Student: What surface does the binder cover? The target is a DUF2442 domain-containing protein from Caldilineaceae: MLLHVTSVEVLDDFRLYVHFNNGEAGIADLMPELYGEVFEPLRNPDLFRKVYLTSRTIEWPNGADFAPEYLLSLVQNQEQVKA
The starting antibody Fv is: VH: EVQLVQSGPELKKPGASVKVSCKASGYTFINDYMNWVRQAPGQGLEWMGWIKTYSGKPTYADDFKGRFVFSLDTSVSTAYLQISSLKAEDTAVYYCERSSRDHNWGQGTLVTVSS VL: DIQVTQSPSSLSASVGDRVTITCITSTDGGWSANWYQQKPGKVPKLLISGGGRLQPGVPSRFSGSGSGTDFTLTISSLQPEDVATYYCLQALGKPSTFGQGTKVEIK

Computed backbone of the complex, before any changes:
Amino acid sequence: MLLHVTSVEVLDDFRLYVHFNNGEAGIADLMPELYGEVFEPLRNPDLFRKVYLTSRTIEWPNGADFAPEYLLSLVQNQEQVKA
Amino acid sequence: EVQLVQSGPELKKPGASVKVSCKASGYTFINDYMNWVRQAPGQGLEWMGWIKTYSGKPTYADDFKGRFVFSLDTSVSTAYLQISSLKAEDTAVYYCERSSRDHNWGQGTLVTVSS
Amino acid sequence: DIQVTQSPSSLSASVGDRVTITCITSTDGGWSANWYQQKPGKVPKLLISGGGRLQPGVPSRFSGSGSGTDFTLTISSLQPEDVATYYCLQALGKPSTFGQGTKVEIK
């Protein structure tokens, strides 16, 4: 089954709570990812909270997105810390 | 060391096509964006759009929808810009630029279109 | 597309002067303006990202400020090596747009 994001919720401090179609879910801390012309604008909280779900992943109005597999890797690494 | 090395200058006639390459080295060619920027002689910078390296999905600025095509060959870590039906106004330096923490630019490729 | 207007289009100042370049956008950008420097015959170089974050190796005389639709690049004490054209970029959405550029010269 092709991995995709099924839901997203904006948390404080540039974090998201995300669900995947494989049953995984968790917090992705995106602060370390907000670099470059595409991602750094998301350090504006007003833009960050405008994330929306697409058919495969999440996206922001400026066109930023993440590979679903990369987003899951962030969740899994942080799950070890938060559990 | 991260490097973006572009193909050499091109001299073309109107109606021809050109393909500019941008070979990346010194980093892992994965979840990243490659931008293309144009600068006509004596003019400012124009952002043409980008391509996502993991999916090959391009995004074009409005003025660059149509004759301009971004593509990748991930086996050689190379991004391409193809311009078809060349016009004199396409004469410019074309830069690739990596959208990342380090903000690396290619050296630019001059494309000259003249009769 | 987002319209981005820089002012002035050119300026001439003396070594040691404070120089200010303004970038005005048609859409509220928060603090998301990047500033680039291009010296003649050279590739562009990012100086300042986002909310005024100075890039590594950029002298501290460069600073960025502003929010909403109004952004400013300041050179607190102009030096001879700062002769260049400066561009702002608002990278909020598709398409991203460069300002027209500001050419800075020494008197």

Tutor: A patch of loops and short helices, mixing acidic and hydrophobic side chains. All structures and outcomes here are computed, and none has been tested experimentally. H: and L: mark the antibody's heavy and light chains, each numbered sequentially, and target residues have no prefix.

Student: What does H:Y54F+H:S99Q+L:G93D do?

Tutor: The start has no reliable placement on the target, so the old contacts are unknown. This variant is less likely to bind, by the model. Its placement is also uncertain, leaving no contacts to explain why.

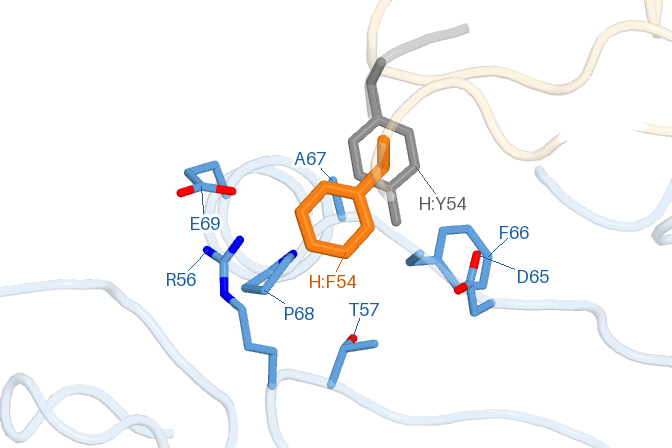
H:Y54F near target D65, F66 and A67, with the old side chain gray, the new one orange and target residues blue. These views use one predicted model apiece and draw its polar contacts as dashes; only those that persist from model to model count as bonds in the text.

Student: And H:Y33G, in CDR-H1?

Tutor: Again the old contacts are unknown. The mutation is predicted to be harmful, and the binder still finds no dependable position.

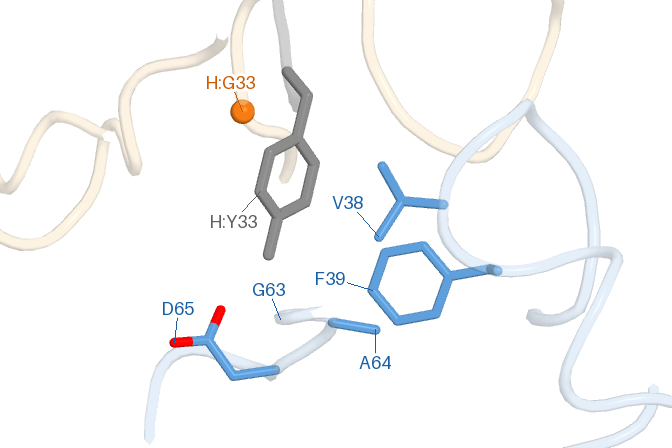
H:Y33G near target V38, F39 and D65.

Student: What about H:Y54H+L:A91S?

Tutor: Neither old residue has known partners. The pair is predicted to be helpful and becomes the best design so far. H:H54 hydrogen-bonds to D65 and rests against A67, while L:S91 bonds to the E37 backbone and, through its own backbone, to N62. These polar anchors may settle the binder, though neither is tested alone.

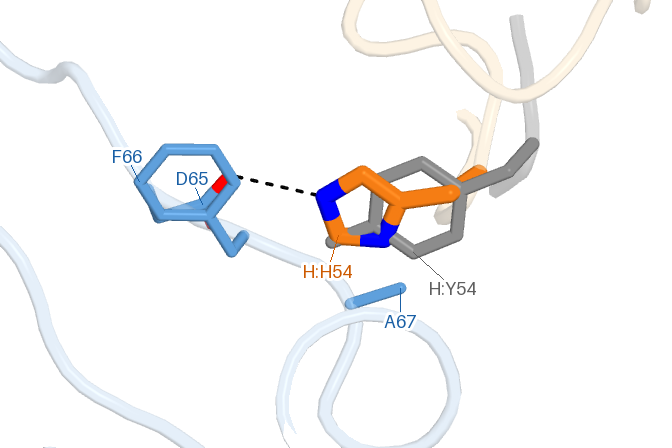
H:Y54H with target D65, F66 and A67.

Student: L:S32 sits against P41. What happens with L:S32A?

Tutor: It is predicted to be harmless, but no gain, so it is not kept. Alanine also meets P41, suggesting the hydroxyl is dispensable.

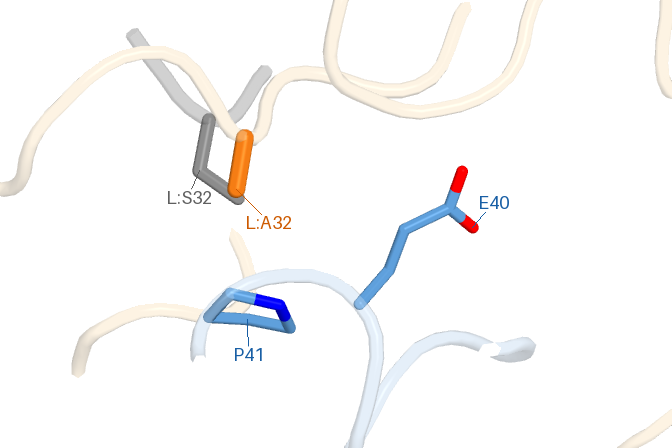
L:S32A with target E40 and P41.

Student: L:W31 leans on N44. How does L:W31Q fare?

Tutor: By the model, binding is about as likely as before, and the mutation is left behind. Glutamine makes no lasting contact, so the ring probably contributes little.

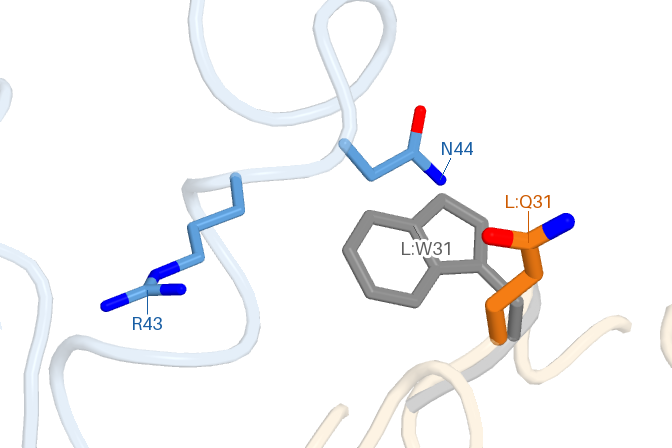
L:W31Q with target R43 and N44.

Student: What about H:Y33G+L:L92F+L:G93T?

Tutor: H:Y33 lies against V38 and F39 and hydrogen-bonds to D65, L:L92 meets P41, and L:G93 grazes N62. The combination is predicted to be neutral and is not adopted. H:G33 and L:T93 hold nothing steadily, while L:F92 reaches L47. Gains may offset the lost tyrosine.

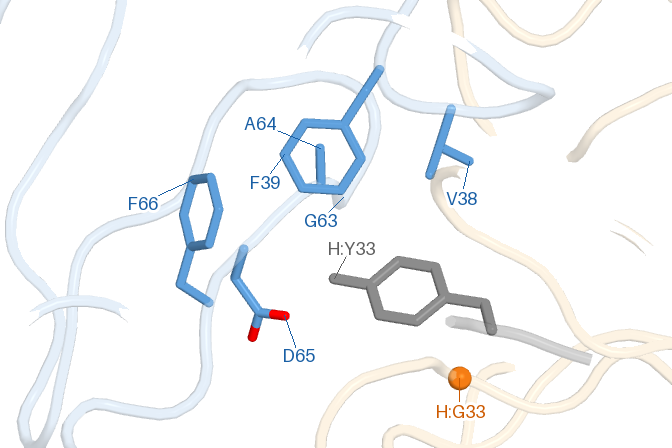
H:Y33G with target V38, F39 and D65.

Student: Suppose L:S32, beside P41, grows through L:S32W?

Tutor: The predicted effect is negligible, so serine stays. Tryptophan still meets P41; this position seems indifferent to size.

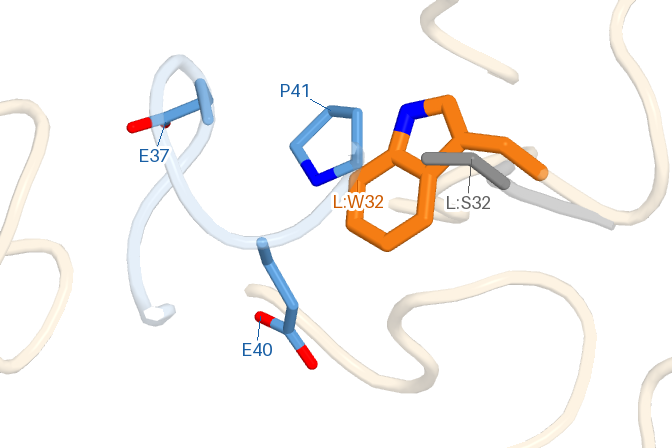
L:S32W with target E37, E40 and P41.

Student: What comes of H:I30T+L:L92F+L:S96R?

Tutor: H:I30 has no regular partner, L:L92 touches P41, and L:S96 only brushes E37. By the model, this variant is more likely to bind, and all its mutations carry forward. L:R96 forms a salt bridge with E37, L:F92 meets L47, and H:T30 makes no steady contact. The charge pairing is a plausible cause, but it is not isolated.

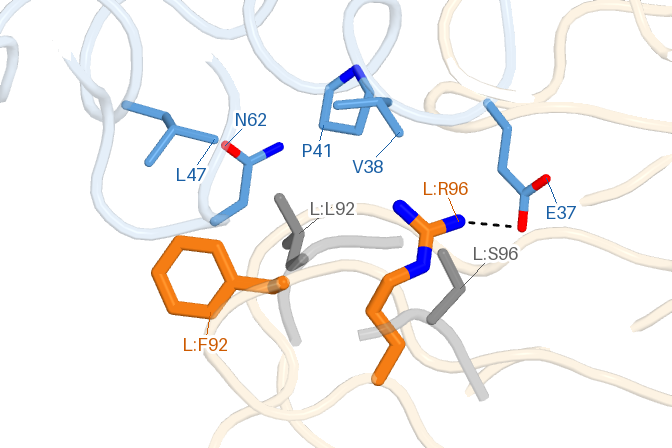
L:L92F and L:S96R with target E37, P41 and L47.

Student: And H:R101K, in CDR-H3?

Tutor: The arginine forms a salt bridge with E33, bonds to its backbone, and lies along Y35 and F39. The swap is predicted to be helpful and is kept. Lysine retains the bridge and packing, and new backbone-to-backbone hydrogen bonds join H:K101 to E37 and H:S100 to F39. Its slimmer tip may let the loop sit better.

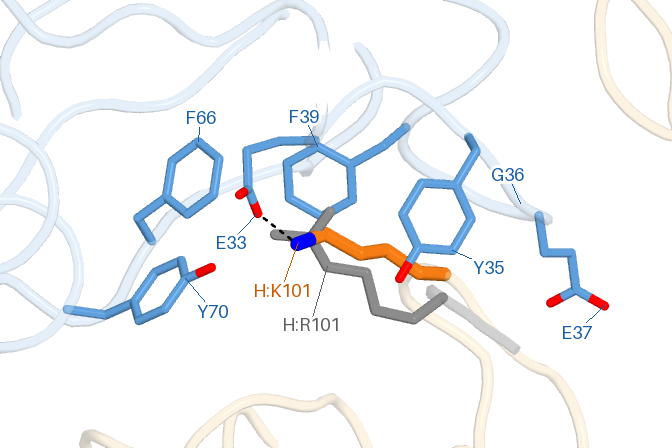
H:R101K with target E33, Y35, E37 and F39.

Student: How about H:S100L+L:R53K?

Tutor: H:S100 pairs its backbone with those of V38 and F39. L:R53 forms a salt bridge with E40, though it is near the positive R43. Together the mutations are predicted to be harmful. Leucine touches V38 and F39 without the backbone bonds, and lysine lets go of E40. Either loss could be responsible.

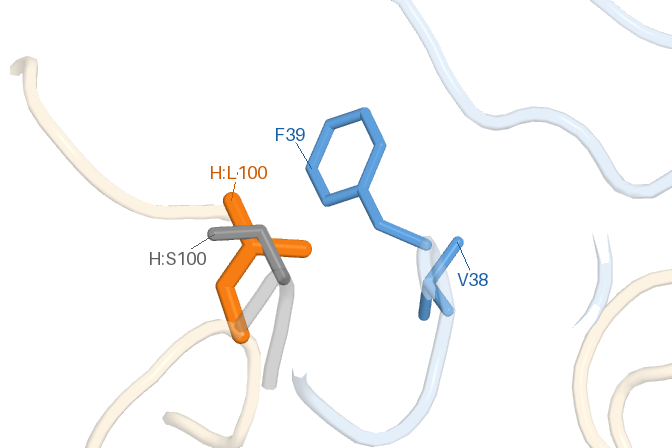
H:S100L with target V38 and F39.

Student: L:S91 now just grazes N62. What does L:S91T do?

Tutor: It leaves the design less likely to bind, by the model. Threonine only brushes E37, P41 and N62, and H:S100 loses F39. The extra methyl may nudge the binder out of place.

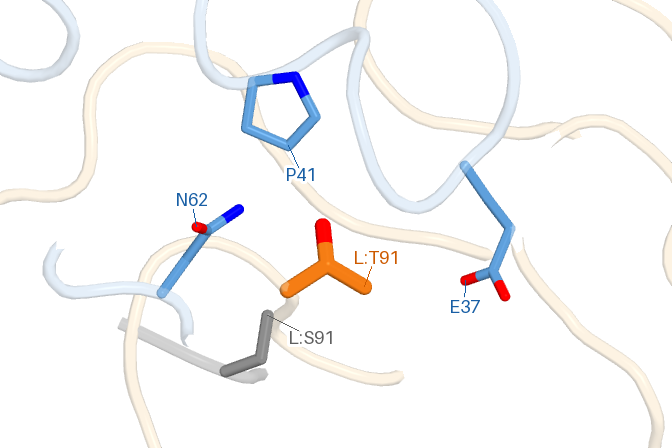
L:S91T with target E37, P41 and N62.

Student: And H:Y33H+H:H54Y+L:S91A?

Tutor: H:Y33 touches V38, F39 and A64, H:H54 touches F66 and A67, and both bond to D65. L:S91 skims N62. The set is predicted to be harmful. Both new heavy-chain residues still bond to D65, and H:Y54 reaches T57 and P68, but H:W50 loses V38 and H:K52 loses G63 and D65. Those losses or the missing serine hydroxyl might matter.

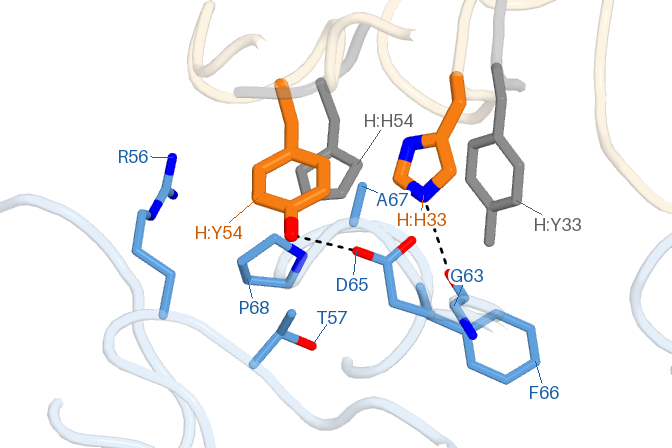
H:H54Y and H:Y33H with target T57, D65, A67 and P68.

Student: H:W50 covers V38 and G63. What about H:W50H?

Tutor: Binding becomes less likely, by the model. Histidine keeps no steady contact, and H:Y33 loses F39 and A64. The larger ring probably fills space and supports its neighbors.

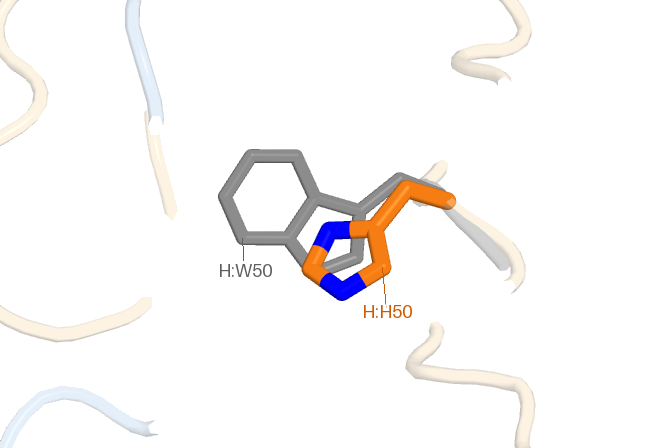
H:W50H, with the old binder laid onto the new pose and no target residue close enough to draw.

Student: What if H:S100, with its backbone bonds to V38 and F39, takes H:S100D?

Tutor: That is predicted to be very harmful. Aspartate's backbone pairs with E37 instead, and H:K101 loses its bond there. A negative charge is probably unwelcome beside this acidic loop.

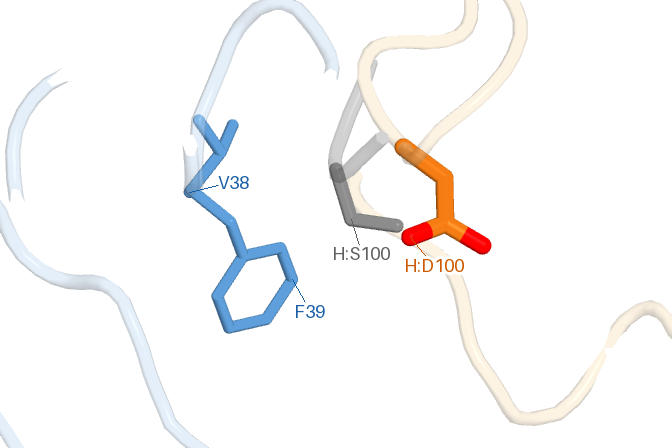
H:S100D with target V38 and F39.

Student: How does H:Y33H+H:H54Y+L:G93S fare?

Tutor: H:Y33 and H:H54 both bond to D65 and pack around it as before, while L:G93 skims P61 and N62. This variant is more likely to bind, by the model, and becomes the best design so far. H:H33 and H:Y54 bond to D65, the tyrosine spreads over T57, A67 and P68, and H:H103 gains G36 and E37. L:S93 only grazes N62. The same heavy-chain pair fared worse with L:S91A, so keeping L:S91 or adding L:S93 seems to matter.

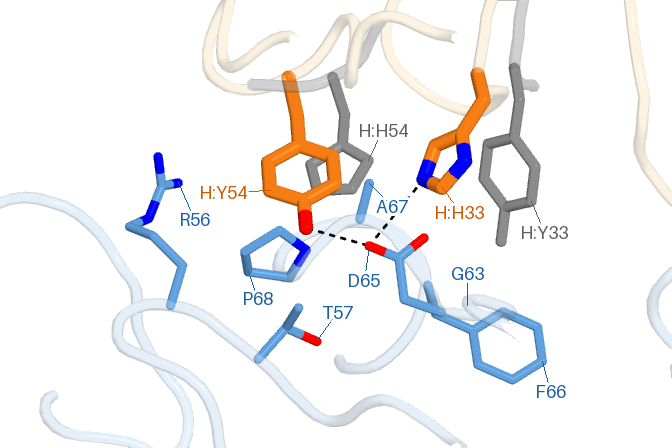
H:H54Y and H:Y33H with target T57, D65, A67 and P68.

Student: And H:S100T+L:R96E?

Tutor: H:S100 now lightly touches Y35, G36, E37 and F39, and L:R96 has its salt bridge with E37. The prediction is that this pair is harmful. Threonine gains backbone bonds to E37 and V38, but L:E96 sets a negative charge beside E37. Repulsion is the likelier cause, though the mutations are not separated.

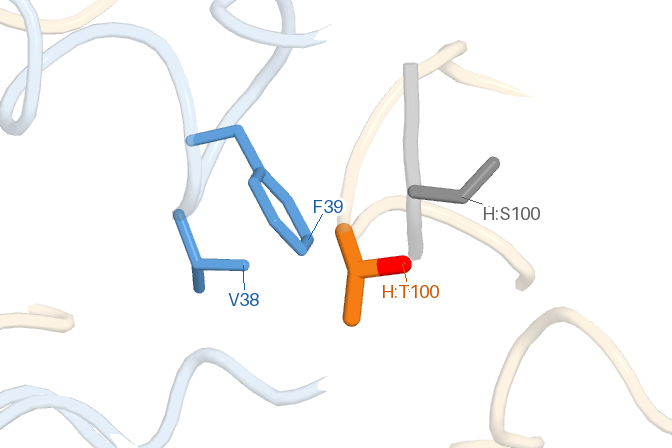
H:S100T with target V38 and F39.

Student: L:W31 now rests on R43 and N44. What does L:W31N do?

Tutor: It is predicted to be helpful and is kept. Asparagine has no steady partner, while L:S91 regains its bond to the E37 backbone. Glutamine also gave up contact here, with no benefit in an earlier design, so simply removing the ring may not explain the gain.

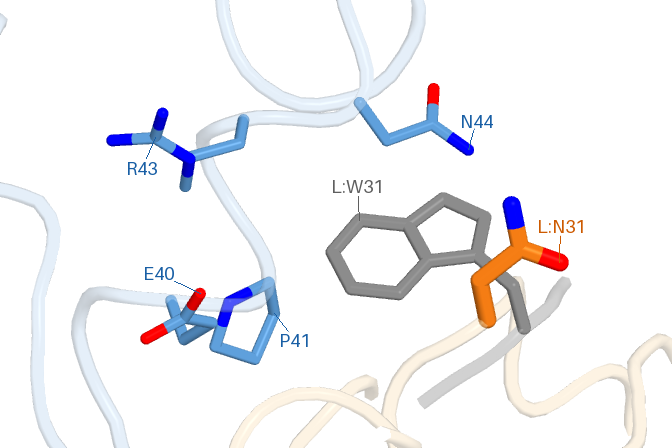
L:W31N with target P41, R43 and N44.

Student: Which design comes out best overall?

Tutor: That one, carrying H:I30T+H:Y33H+H:R101K+L:W31N+L:A91S+L:L92F+L:G93S+L:S96R, with H:Y54 restored. By the model, it is far more likely to bind than the start, and its interface is confidently placed.
Its sequence is: VH: EVQLVQSGPELKKPGASVKVSCKASGYTFTNDHMNWVRQAPGQGLEWMGWIKTYSGKPTYADDFKGRFVFSLDTSVSTAYLQISSLKAEDTAVYYCERSSKDHNWGQGTLVTVSS VL: DIQVTQSPSSLSASVGDRVTITCITSTDGGNSANWYQQKPGKVPKLLISGGGRLQPGVPSRFSGSGSGTDFTLTISSLQPEDVATYYCLQSFSKPRTFGQGTKVEIK

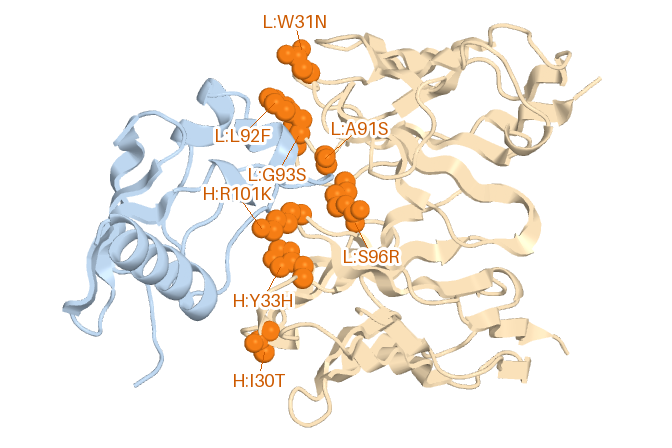
The whole final complex, with the target pale blue, the binder pale orange and side chains that differ from the start as orange spheres.

Student: So what does this target want from a binder?

Tutor: The predictions favor positive side chains facing its acids: L:R96 at E37, H:K101 at E33, L:R53 at E40, H:K52 at E59 and D65, and L:K94 at E59. They favor hydrogen-bonding rings at H:33 and H:54 around D65, tryptophan at H:50 over G63, and small serines at L:91 and H:100. L:F92 supplies hydrophobic contact with P41 and L47, though its own contribution is not isolated. L:32 tolerates small or large residues, and L:31 needs no direct contact.

The predictions argue against shrinking H:W50, enlarging L:S91 and, above all, adding negative charge near the E37 loop, as at H:100 and probably L:96.